# A helical minibinder at the surface of a cupredoxin-like domain

The target was an EfeO-type cupredoxin-like domain-containing protein from Burkholderiales: MAAVLALGLYVSQAVAQESPVVSIKEFMFVPMSTTIKAGSTVTWKNLDDEAHSIIAEGGLFRSDALDQNGTFSFRFDKPGVYKVVCGLHPNMKETITVE

The starting design was a 94-residue minibinder: SLAEAEAVLNQTADKLWEQMEKYEATEQRARRNGASEADRQELQRLEEEIERLKAMIRRLREIRRRMRRARRSGSSGDLDEAEAELQQVIEQQQ

Predicted complex (target, then binder):
Amino acid sequence: MAAVLALGLYVSQAVAQESPVVSIKEFMFVPMSTTIKAGSTVTWKNLDDEAHSIIAEGGLFRSDALDQNGTFSFRFDKPGVYKVVCGLHPNMKETITVE
Amino acid sequence: SLAEAEAVLNQTADKLWEQMEKYEATEQRARRNGASEADRQELQRLEEEIERLKAMIRRLREIRRRMRRARRSGSSGDLDEAEAELQQVIEQQQ
Repeated sequence: MAAVLALGLYVSQAVAQESPVVSIKEFMFVPMSTTIKAGSTVTWKNLDDEAHSIIAEGGLFRSDALDQNGTFSFRFDKPGVYKVVCGLHPNMKETITVE
Repeated sequence: SLAEAEAVLNQTADKLWEQMEKYEATEQRARRNGASEADRQELQRLEEEIERLKAMIRRLREIRRRMRRARRSGSSGDLDEAEAELQQVIEQQQ
């Protein structure tokens, strides 16, 4: 009886996919560098008063403009290094590393 | 004007990103080669400038909020005050 419950707990500890949140604050991606495993979803949240957008260089994705508290999510299935910029502020950059 | 406030805000953000790139480059060089006295002084100067620019951005956002409120309410007095403060900030950039 007790041993069966313990085995159930072990199974529930399977590796979970990461779901990191990148904040946009004071014209910066926070953090500016994020490492995730393939299959993980990144969510961006705009904490600034200004509108911002989320664009992968090379065209992998492009969000609409996000107003304050707006969010955008994308699942990264392929390993690689992805440069992400704001389309409204092209010098505003971050890097997503997918392993 | 609101247009002027937006332009100055964007210009200030561009300066902030420029200083942050210099900070990162200097920090990476110092980690790789060992921090010299000059590196430590440069990092301190950059930190001070970055904090000044962040404070300026916060002030410019506040000015912009006051301008937006004054336009909604039709208060020319409040708009004039916000315009005066904007010009003060612009002069400090010189």

The site combined a nonpolar patch, formed by target F27, M28, M32 and M92, with the acidic loop residues E26, D48, D49 and E50. From the binder's first helix, L9 and A13 rested against target F27, M20 met M28, and W17 lay against N91 and M92. From the second, I57 also touched F27, while R58, R61 and R64 formed salt bridges with the acids.

All structures and binding outcomes described here were predicted by computation, and none was measured.

## The surroundings of target F27 and M28

The first variant, L16F, enlarged a binder leucine that only grazed target E26. Its predicted hold was neither firmer nor looser than that of the starting design, which was retained. F16 settled against target M28 while binder M20 lost that contact, so one interaction may simply have replaced another.

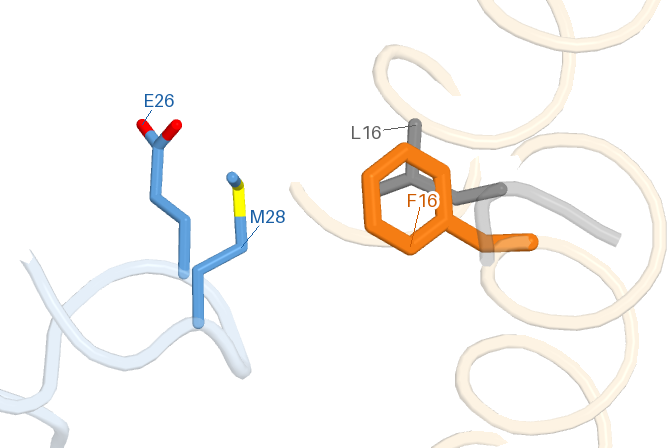
L16F is shown beside target E26 and M28, with the old side chain gray, the new one orange and target residues blue. Here and below, any dashes link polar atoms that lie close in one sampled model; the text goes by what most predictions agree on, which may be fewer bonds.

K54N/R65N replaced two basic binder residues, K54 brushing target E26 and M28, and R65 brushing D49. The variant was predicted to be a weaker binder than the starting design. It could not be placed reliably on the target, but losing positive charge beside an acidic surface was a plausible cause.

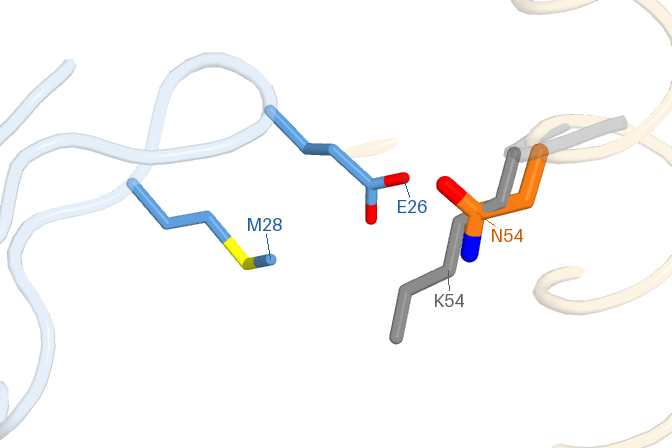
K54N is shown near target E26 and M28, with the variant laid onto the earlier design's pose.

A13L/W17A enlarged the alanine against target F27 and cut back the tryptophan that hydrogen-bonded to the F27 backbone and covered N91 and M92. Modelling suggested that this left affinity lower than before. No dependable complex emerged, and either crowding at position 13 or loss of the indole ring could have been responsible.

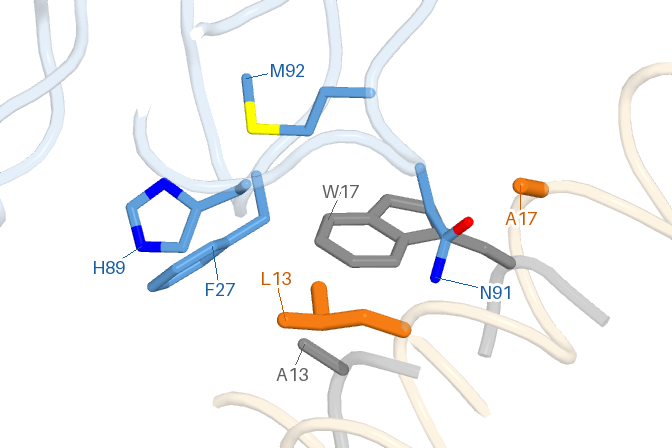
A13L and W17A are shown with target F27, H89, N91 and M92.

W17Q/K54Y exchanged the same tryptophan for glutamine and put tyrosine in place of the lysine near target E26 and M28. Predicted binding deteriorated, and the bound arrangement was uncertain. Glutamine can donate a hydrogen bond but lacks the broad face of an indole, which may have mattered, although the lost lysine was also a candidate.

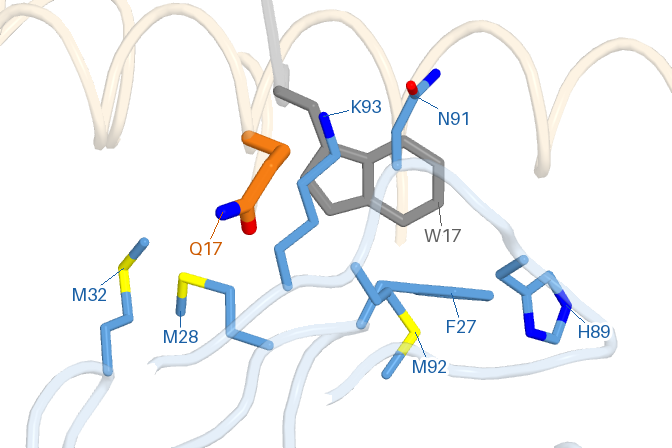
W17Q is shown among target residues including F27, M28, N91 and M92.

## The loop bearing target D48, D49 and E50

R64K altered a binder arginine that formed salt bridges with target D49 and E50 and lay against E50. In the predictions, the variant performed on par with the starting design and was not adopted. Keeping the charge may have sufficed, though the complex was too uncertain to show what the lysine touched.

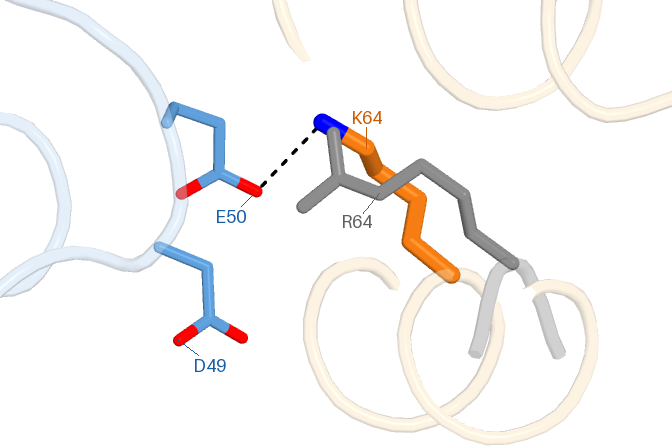
R64K is shown beside target D49 and E50.

L16P/R61Y changed the leucine near target E26 and the arginine paired with target D48 and E50. The computed consequence was impaired binding, with no well-defined complex. Proline tends to disrupt helices and tyrosine cannot keep the salt bridges, but the two effects were not separable.

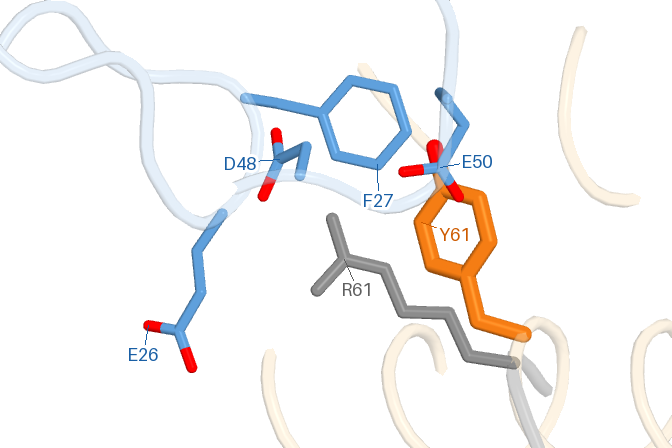
R61Y is overlaid on the earlier design's pose, with target E26, F27, D48 and E50.

R64M/R68K removed the charge that engaged target D49 and E50 and replaced R68, which had no consistent target partner. The predicted hold was looser than that of the starting design, still the best so far. The new contacts were unresolved, but comparison with R64K suggested that positive charge at position 64 was useful.

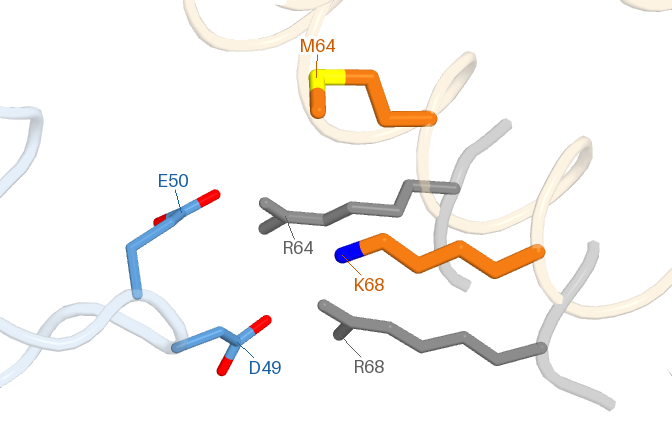
R64M and R68K are shown with target D49 and E50.

## The strand residues M28 and K93 of the target

L16F/E21D paired the earlier phenylalanine substitution with shortening of a binder glutamate that scarcely reached target K93. The variant was predicted to be a stronger binder and became the best design so far. F16 again met target M28, and D21 formed a salt bridge with K93. Since L16F alone had been neutral, the gain pointed to E21D, alone or in concert with F16. The shorter side chain may have positioned its carboxylate more suitably.

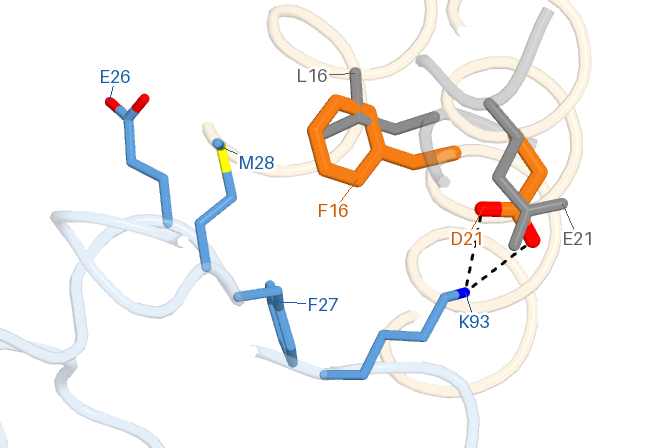
L16F and E21D are shown with target E26, F27, M28 and K93.

## The border between target F27 and the acids

On this new background, D14L/R61H replaced an aspartate that grazed target N91 and the arginine bridging target D48 and E50. Modelled affinity fell far below its previous level, and no reliable arrangement was found. Histidine, short and mostly uncharged, may have fitted poorly, though D14L could have contributed.

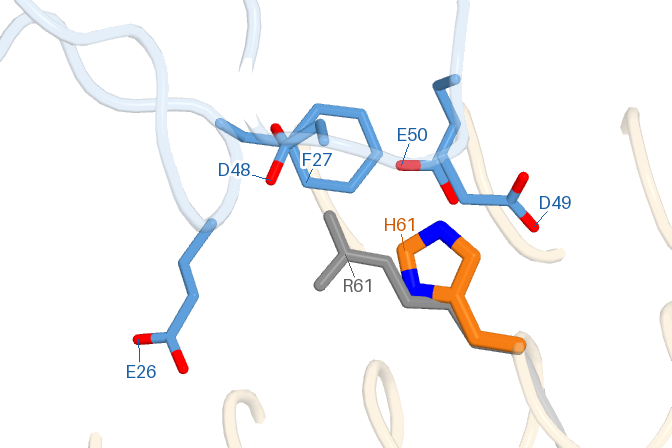
R61H is superimposed on the earlier design's pose, with target E26, F27, D48, D49 and E50.

A13M/R61Q changed that arginine together with the alanine against target F27. Predicted binding deteriorated sharply, leaving no trustworthy contacts to inspect. A long methionine might have crowded F27, but this variant could not distinguish that from the effect of glutamine.

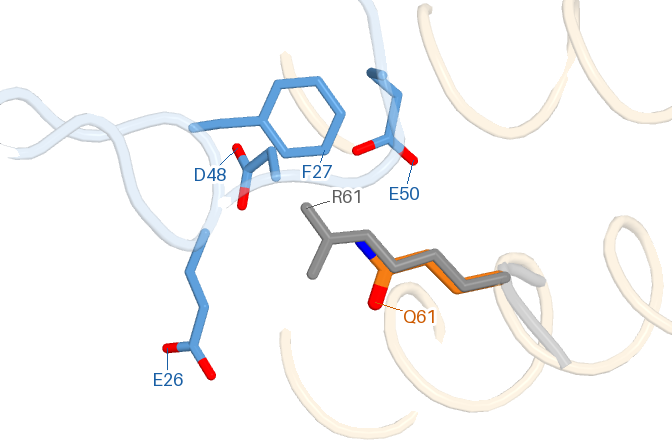
R61Q is laid onto the earlier design's pose beside target E26, F27, D48 and E50.

L9I/K54Y reshaped a leucine resting on target F27 and replaced the lysine at the fringe of target E26. The variant was computed to perform worse than the best design so far, and its placement was uncertain. Every variant lacking K54 had lost ground, consistent with a useful electrostatic attraction, although each carried a second substitution.

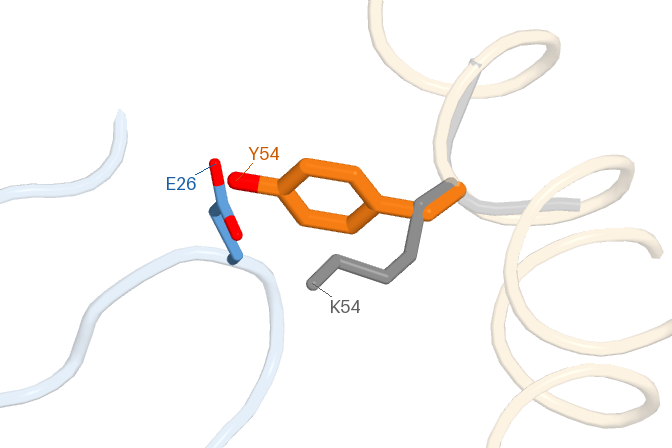
K54Y is shown near target E26, with the variant laid onto the earlier design's pose.

R61M put a flexible, nonpolar side chain in place of the arginine paired with target D48 and E50. The predicted result was enhanced binding, and the substitution was carried forward. M61 lay against target E26, F27 and D48. Elsewhere, binder R58 gained packing against E26, and binder R68 hydrogen-bonded to the backbone of D49. Close fit beside F27 apparently mattered more at position 61 than charge.

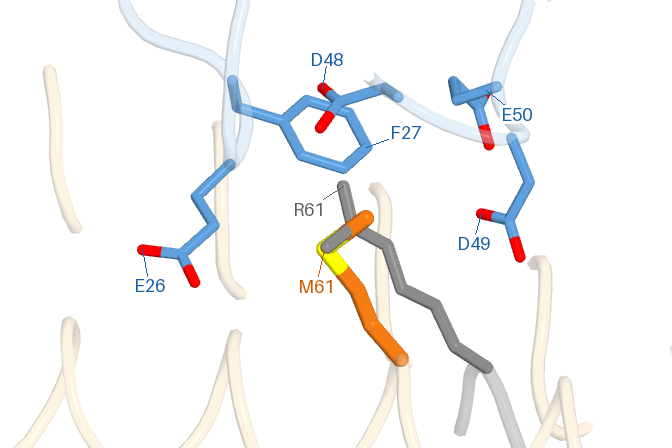
R61M is shown with target E26, F27, D48, D49 and E50.

N10D gave a negative charge to a binder position that had hydrogen-bonded to target H89. The predicted hold was neither firmer nor looser than that of the best design so far, so N10 stayed. D10 sat near the like-charged target E50, and the contacts did not explain why this carried no evident cost.

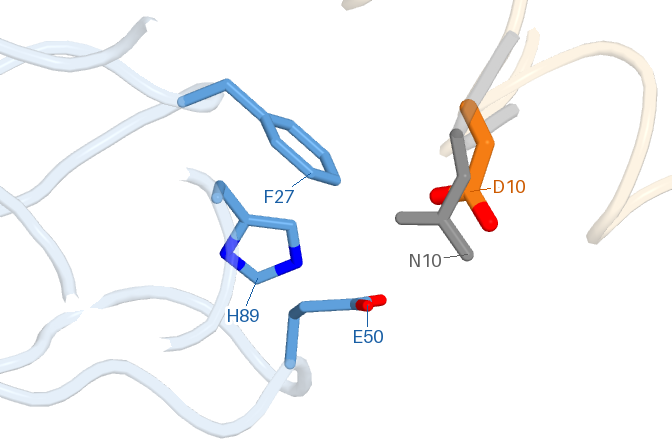
N10D is shown with target F27, E50 and H89.

K15R/R64K changed a lysine without a lasting target contact and the arginine paired with target D49 and E50. The variant was predicted to bind more strongly than the best design so far, and both substitutions were kept. R15 still had no regular partner, while K64 bridged to E50 alone. Binder L9 gained contact with E50, and binder R68 lost its backbone hydrogen bond to D49. R64K had been neutral in the starting design, so the gain may have depended on the altered background or indirectly on R15.

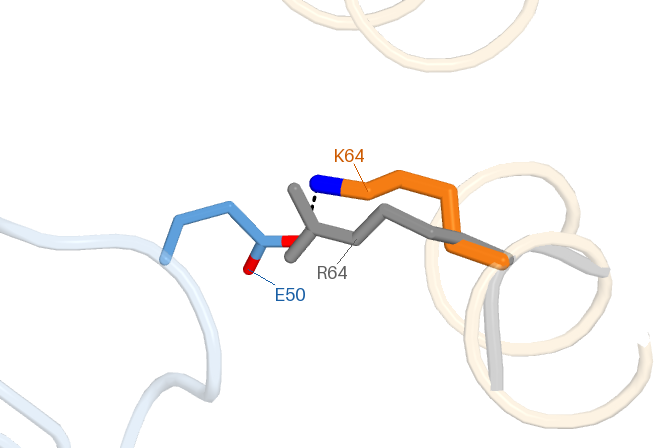
R64K is shown beside target E50, with the old binder laid onto the new pose.

A13V/M61Q modestly enlarged the alanine on target F27 and replaced the methionine that by then touched target E26, F27, D48 and E50. Modelling put affinity higher than before, and both substitutions were carried forward. V13 and Q61 each packed against F27, and Q61 also hydrogen-bonded to D48 and E50. Glutamine seemed suited to this boundary, offering methylene groups to the ring and an amide to the acids, though neither substitution was tested alone. The earlier setback with Q61 may therefore have reflected M13 or the different background.

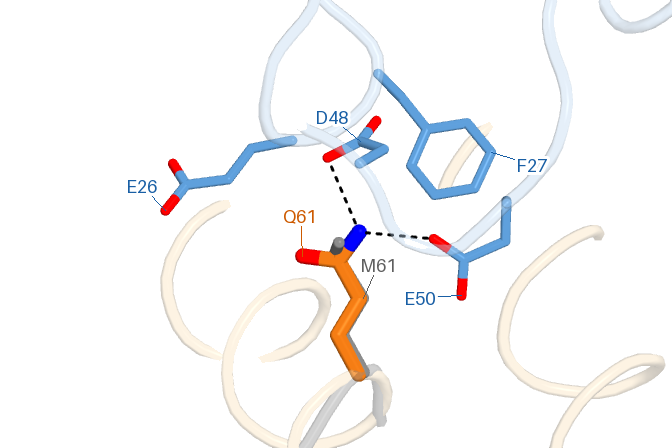
M61Q is shown with target E26, F27, D48 and E50.

## The target's methionine cluster

W17A truncated the binder tryptophan, which at this stage hydrogen-bonded to the target F27 backbone and contacted M28, M32, N91 and M92. The variant was predicted to perform far worse than the best design so far and was dropped. It yielded no credible complex. As a single substitution, it supported a role for the indole as an anchor, supplying both a broad nonpolar surface and a hydrogen bond.

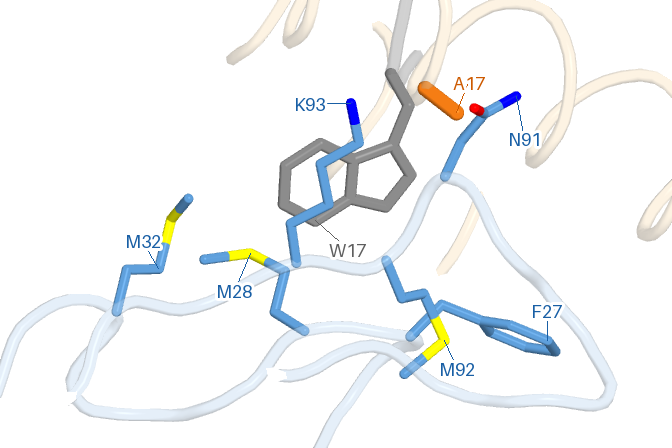
W17A is shown with target F27, M28, M32, N91, M92 and K93.

## The interface as a whole

The best design overall carried A13V/K15R/L16F/E21D/R61Q/R64K and was predicted to bind far better than the start, with a confidently modelled interface: SLAEAEAVLNQTVDRFWEQMDKYEATEQRARRNGASEADRQELQRLEEEIERLKAMIRRLQEIKRRMRRARRSGSSGDLDEAEAELQQVIEQQQ

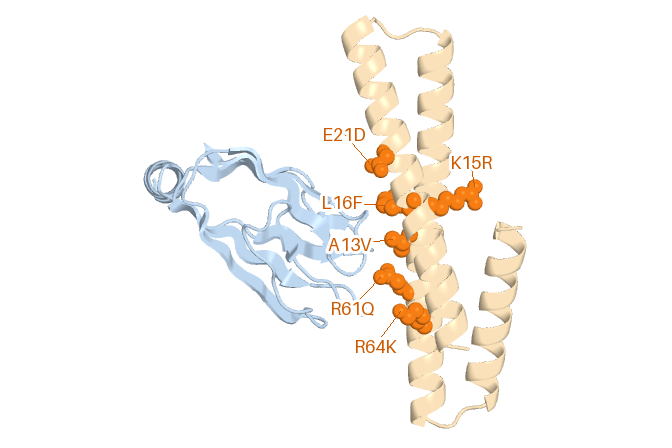
The final complex is shown with the target pale blue, the binder pale orange and side chains that differ from the start as orange spheres.

The predictions favored a nonpolar center anchored by binder W17. Binder L9, V13 and I57 surrounded target F27, while binder F16 and M20 covered target M28 and M32, respectively. At position 61, between F27 and the acidic loop, they favored a flexible side chain able to pack against the ring, either methionine or, alongside V13, a glutamine that also bonded to the acids.

Around this center, the favored design carried complementary charges: binder D21 faced target K93, R58 faced E26, K64 faced E50, and R65 and R68 faced D49. The clearest change to avoid was removal of W17. On the less certain evidence of paired substitutions, the predictions also disfavored leucine or methionine at position 13, proline within the first helix, aromatic rings at 61, and loss of positive charge at 54, 64 or 65.